# Designing a minibinder for a DUF2267 domain-containing protein

The surface covered by this minibinder is mostly helical, rich in methionine, leucine and alanine, and dotted with charged side chains. It belongs to a DUF2267 domain-containing protein from Alphaproteobacteria.

Target sequence: MPMIERVARSLAEALGSDDWRSLAPAARAAVAAMREPTPEMLEAALPDLPDWGYLPDDWRAMIDHAVAEPVSRPCIAAEGRPKNRRGGKSRPVFRHATGL

Starting binder, 84 residues: QKKKMSMEKMMEAWANQIENEDYREAAKKALEIVKKDPSPDSLKKIAKIAAELIKKNGGSPEVIAKAANIIAMSALMIEYKSKQ

Co-folded model of the target and the binder:
């Protein structure tokens, strides 16, 4: 599950809302706003060094990954496939062996 | 190991920089919870803390975004610790 989706779903559940998708844009914008570490953050993490090495890049990469993952699309078509139905007229005959 | 501790310290410093006292204390509490138990159950607890901030401060977009930040940083810490 993408990070932004987990945040939105968790908050919606705590608020008693079924509409987690309405929270996802705000969650994504909020995470994106944290992308640039401040000098105070970096100094707290690495107080002994004249530079911070790869830490700022690692932080930015973590944020970029979280922000870039799309949330689940609405109307996932998986529901249109019967589960455990073998007696019906389920016709998955297209094995893609037909014709080329 | 050294990189893992530095990232946690970054997240803690992020919480300490929050200007509003209510949000700052909620963020610090949230990060302490996930440090002890980096699991989905902790995220549920943190979401309740975030929802309480919204109920206390009103449901404006700004408050919702700050509440979402607390959950997001906690979820990032959980994810970071699980990759070890």
């Amino acid at each position: 599950m993408p990070m932004i989706e987990r945040v939105a779903r968790s908050l919606a559940e705590a608020l008693g809302s079924d509409d987690w998708r309405s929270l996802a844009p705000a969650a994504r914008a909020a995470v994106a706003a944290m992308r640039e570490p401040t000098p105070e953050m970096l100094e707290a993490a690495l107080p002994d060094l004249p530079d911070w090495g790869y830490l700022p890049d690692d932080w930015r990469a973590m944020i970029d990954h979280a922000v870039a993952e799309p949330v689940s699309r609405p109307c996932i078509a998986a529901e249109g496939r019967p589960k455990n139905r073998r007696g019906g007229k389920s016709r998955p005959v297209f094995r893609h062996a037909t014709g080329l | 190991q050294k990189k893992k501790m530095s990232m946690e310290k970054m997240m803690e410093a992020w919480a300490n920089q929050i200007e509003n006292e209510d949000y700052r204390e909620a963020a610090k509490k949230a990060l302490e919870i996930v440090k002890k138990d980096p699991s989905p159950d902790s995220l549920k607890k943190i979401a309740k803390i975030a929802a309480e901030l919204i109920k206390k401060n009103g449901g404006s977009p700004e408050v919702i975004a700050k509440a979402a930040n607390i959950i997001a940083m906690s979820a990032l810490m959980i994810e970071y610790k699980s990759k070890q």

Binder helix 1 lies against a hydrophobic patch that includes target M41, L55, W59 and M62. Helices 3 and 4 cover the target helix carrying M3 through L15, and helix 4 also reaches target M34 and M62.

Every structure and outcome here comes from computation, with no affinity measured. Each step makes several substitutions in the reference, the best design so far, beginning with the starting binder.

Step 1. What happens with A72M and L76K? Prediction: The modelled interface deteriorates sharply. In the reference, binder L76 rests against target M3 and M62, while binder A72 grazes target M3, V7 and V31. The variant cannot be placed reliably, so its contacts are unknown. A charge among hydrophobic groups, crowding at position 72, or both could be responsible.

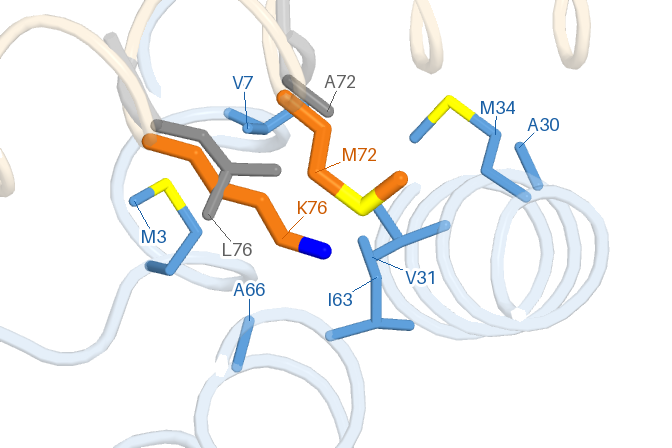
A72M and L76K with target M3, V7, V31 and I63, showing old side chains in gray, new ones in orange and target residues in blue. The close-ups each come from a single predicted structure, whose polar contacts are dashed; the discussion ignores those that don't recur across predictions.

Step 2. How do E8I and W14F fare? Prediction: The modelled interface holds steady, and the reference stays. Binder position 8 makes no lasting target contact in either form. Phenylalanine at 14 keeps tryptophan's contacts with target M34 and M41, suggesting that a smaller ring is enough for these flexible methionines.

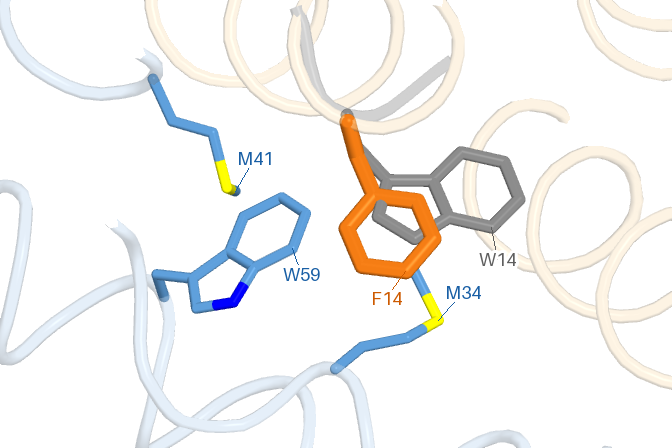
W14F beside target M34, M41 and W59.

Step 3. What if W14F comes with S6M? Prediction: There is little change, and neither is kept. Binder F14 again meets target M34 and M41, while position 6 trades target L55 for A45 and L46. Methionine offers more hydrophobic surface than serine, but losses elsewhere, including binder M11 against target M62, may offset that.

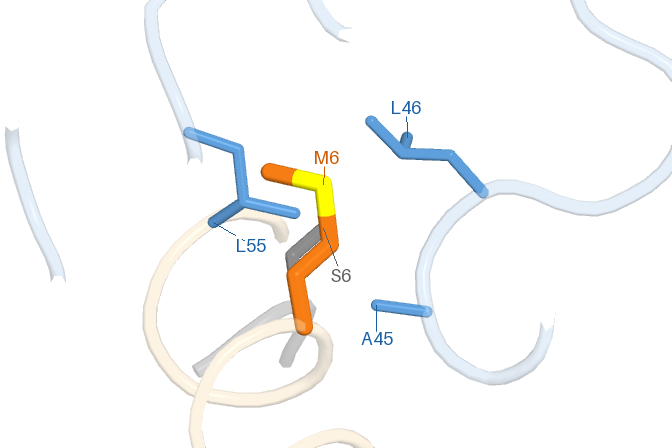
S6M with target A45, L46 and L55.

Step 4. What do W14L and M73Y do? Prediction: The modelled interface deteriorates. Binder L14 retains target M34 and M41 and adds W59, but binder Y73 loses target W59, and binder M11 loses target M62. A rigid tyrosine may fit less well than methionine, although the two substitutions cannot be separated.

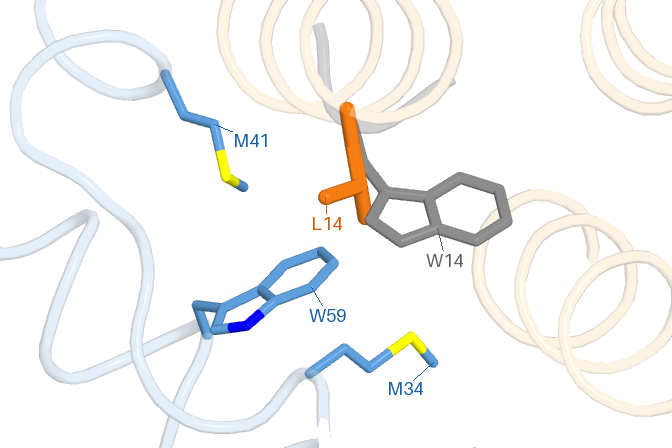
W14L next to target M34, M41 and W59.

Step 5. How does L76K behave alongside A68M? Prediction: A large deterioration follows, leaving no dependable pose. Binder A68 originally touches target A27, where methionine would need more room. Because step 1 shares L76K, suspicion falls on placing a charge against target M3 and M62, though lysine is never tested alone.

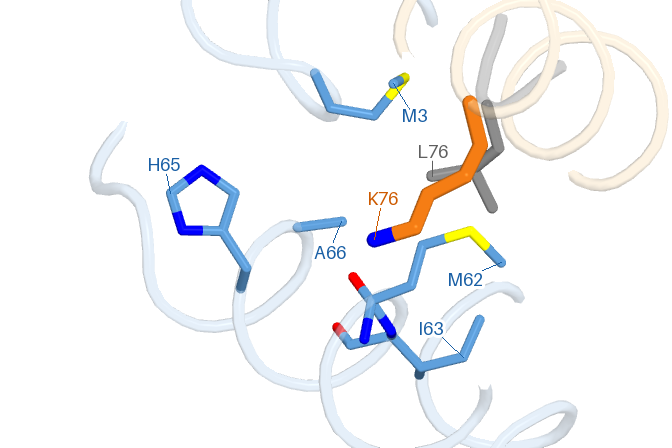
L76K with target M3, M62, I63 and A66.

Step 6. What comes of K3N and I71L? Prediction: The modelled interface is much the same, so the reference stands. Binder position 3 gives up its salt bridge to target D58, which suggests that the pairing is dispensable. At binder position 71, leucine covers target V7 and L11 just as its isomer does.

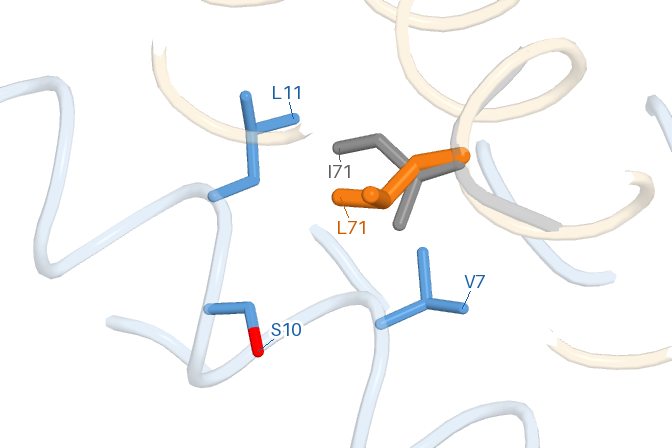
I71L beside target V7, S10 and L11.

Step 7. What is the effect of Q1N and G58A? Prediction: The modelled interface improves, and both enter the reference. Neither loop position contacts the target steadily, before or after, so direct contacts do not explain the gain. Elsewhere, binder L43 gains a backbone hydrogen bond to target S10, binder I64 meets target L15, and binder A47 shifts from target S10 to E13, while some other packing is lost. Replacing glycine might stiffen the loop and adjust the adjoining helices, but that is conjecture.

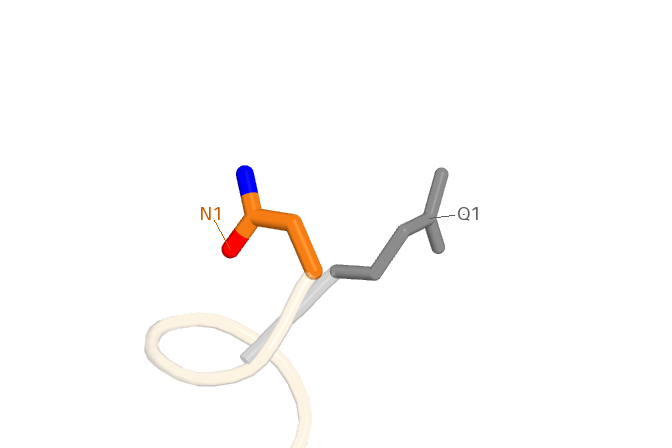
Q1N, with no target residue near enough to draw.

Step 8. Where do M5K and N69T lead? Prediction: The result is level with the new reference, which stays. Binder position 5 has no steady target contact either way. The shorter threonine at 69 touches target A30 in place of M34, apparently an even trade.

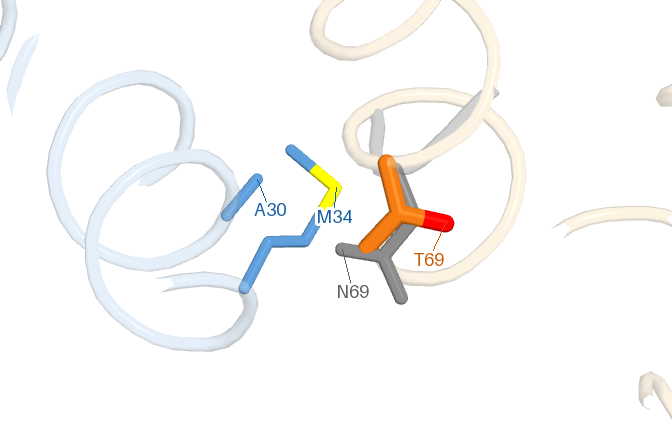
N69T with target A30 and M34.

Step 9. What about S6T and M11R? Prediction: The modelled interface deteriorates greatly. Binder T6 preserves serine's contacts with target L46 and L55. Binder R11, however, only skims target W59 and M62, where methionine sits snugly. The likelier cause is therefore arginine, whose charged tip is costly to bury against nonpolar groups.

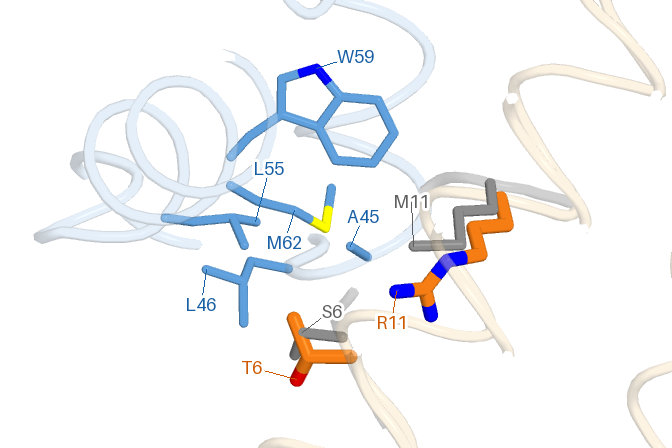
S6T and M11R with target L46, L55, W59 and M62.

Step 10. How do K3L, K9R, P40D and A50E perform together? Prediction: They make no clear difference and are not retained. The binder loses a salt bridge from position 3 to target D58 and gains one from D40 to target R6. Binder position 9 still leans on target A45, and position 50 still just brushes target A14. The salt bridges may cancel out, or both may matter little.

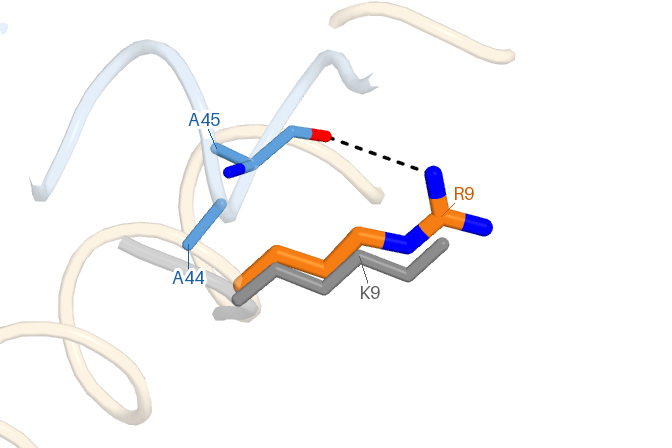
K9R beside target A44 and A45.

Step 11. What follows from A13I, P40Q, A51I and I54V? Prediction: The deterioration is severe, and the binder's placement becomes uncertain. In the reference, binder A13, A51 and I54 meet target M41, A14 and L15 respectively, while binder P40 hardly reaches target R6. Branched isoleucines in place of two alanines could hold the helices apart, but no single cause is isolated.

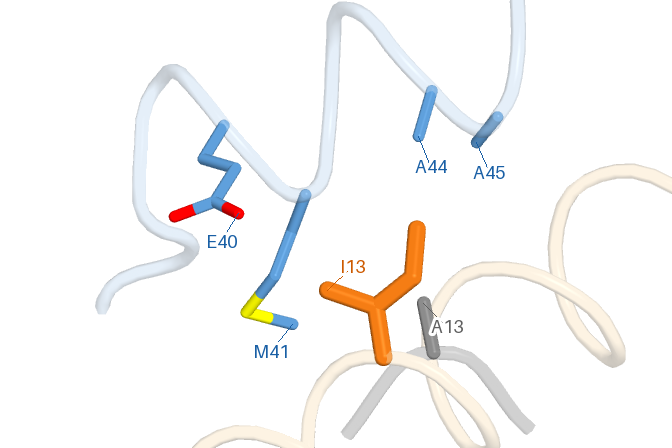
A13I with target E40, M41, A44 and A45.

Step 12. What happens with S6M, A47E, A75M and L76F? Prediction: The modelled interface improves, and all four join the reference. Binder M6 adds target A45 to L46 and L55. Binder M75 settles against target M3 and R6, where alanine makes little contact, and binder F76 adds target M3 and A66 to M62 and I63. Binder E47 exchanges packing against target E13 for a hydrogen bond to target S10, though the two glutamates sit close and may repel. Fuller hydrophobic coverage plausibly helps, but the credit belongs to the set.

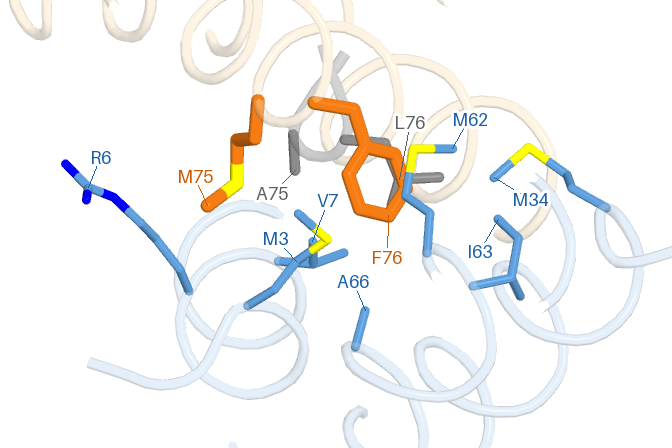
L76F and A75M with target M3, R6, M62, I63 and A66.

Step 13. How do A51M, A68I, I71R and F76M compare? Prediction: The modelled interface deteriorates markedly. Binder M51 keeps target A14, binder I68 presses more closely on target V7, L11, A27 and A30, and binder M76 loses target A66. Binder R71 adds target S10 but brings a charge beside target V7. That charge, or crowding from the enlarged alanine sites, may outweigh the added contacts.

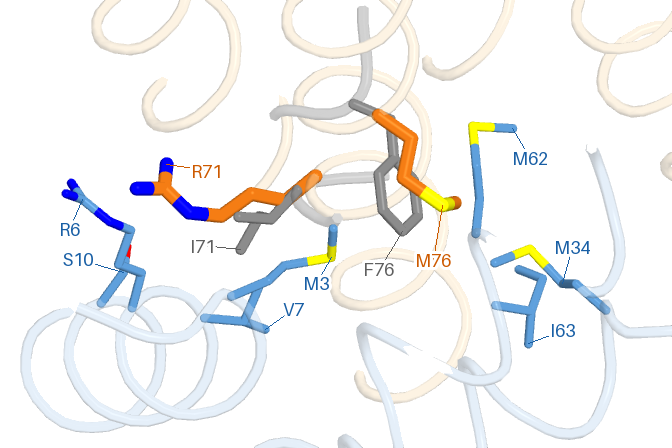
F76M and I71R with target M3, V7, S10, M62 and I63.

Step 14. What do I54L, A67W, M73Y and M75K bring? Prediction: Together they cause a large deterioration. Binder L54 gains target L15, binder W67 still scarcely reaches target L11, and binder Y73 largely lets go of target M34 and W59. Binder K75 retains target M3 and R6, but puts one positive charge near another. Repulsion is plausible, as is a poor tyrosine fit, echoing step 4.

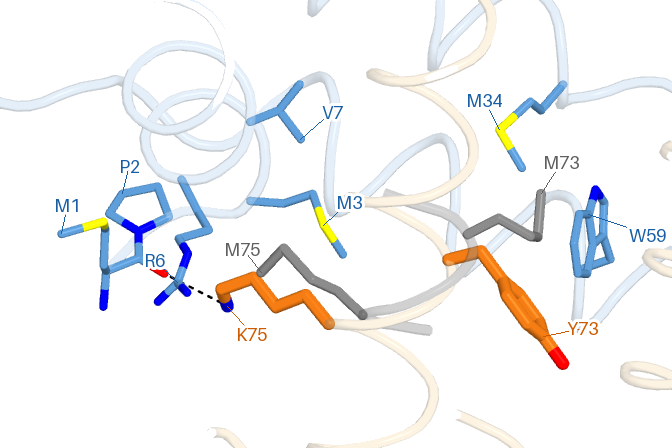
M75K and M73Y with target M3, R6, M34 and W59.

Step 15. What results from M6E, M10I, E47L and F76V? Prediction: The modelled interface deteriorates steeply, with no trustworthy pose. In the reference, binder M10 nestles among target P37, M41, L42, A45, L55 and W59, a site that may not suit isoleucine's branching near the backbone. Binder E6 also brings charge toward target L46 and L55, binder L47 has no side-chain hydrogen bond to offer target S10, and binder V76 offers target M62 less surface. Any of these could contribute.

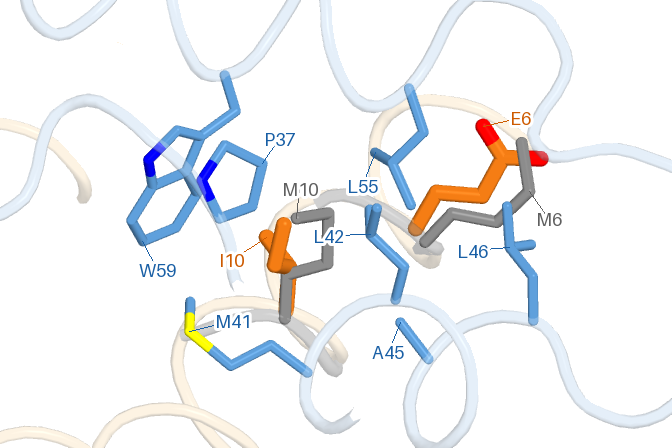
M10I and M6E with target M41, L42, L46, L55 and W59.

Step 16. How do M10L and F76A fare? Prediction: The modelled interface is essentially unchanged, and the reference remains. Binder L10 keeps all of methionine's partners except target P37. Binder A76 gives up most of the ring's packing, while binder W14 gains target W59 and binder M73 gains target M62. These gains may compensate, and phenylalanine appears dispensable in this combination.

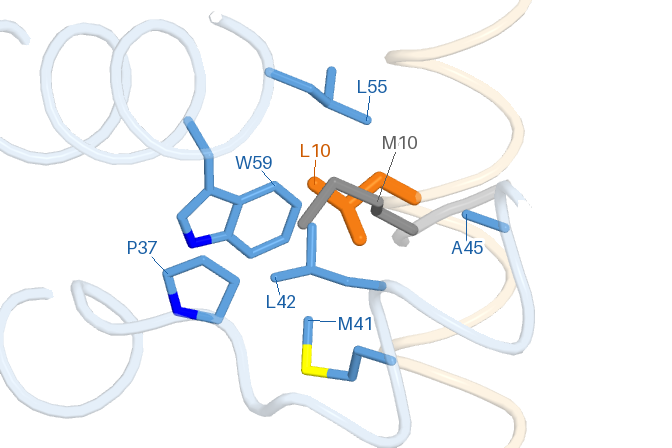
M10L among target P37, M41, L42, A45, L55 and W59.

The best design overall comes from step 12 and carries Q1N, S6M, A47E, G58A, A75M and L76F. Its interface is confidently predicted and greatly improved over the start.

Final binder: NKKKMMMEKMMEAWANQIENEDYREAAKKALEIVKKDPSPDSLKKIEKIAAELIKKNAGSPEVIAKAANIIAMSMFMIEYKSKQ

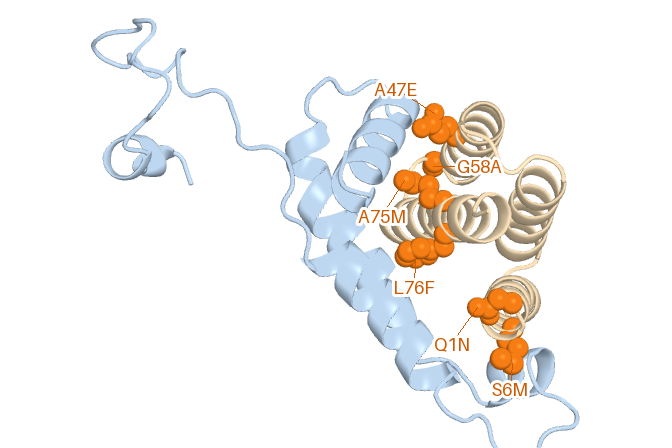
The final complex, with the target in pale blue, the binder in pale orange and side chains that differ from the start as orange spheres.

The predictions favor a binder with two hydrophobic contact regions. On helix 1, binder M6, M7, M10, M11 and W14 cover the patch around target M41, L55 and W59, with leucine tolerated at 10 and phenylalanine at 14. On helix 4, they favor isoleucine or leucine at 71 against target V7, methionine at 73 against target M34 and W59, methionine at 75 against target M3, and a nonpolar residue at 76, which need not be large. The preferred design also has binder E47 near target S10 and the loop pair N1 and A58, whereas the salt bridges tested appear optional.

The predictions disfavor combinations that put a charge at binder position 6, 11, 71, 75 or 76, tyrosine at 73, isoleucine at 10, or bulk in place of the alanines at 13, 51, 68 and 72. Each of these warnings is inferred from substitutions made in groups.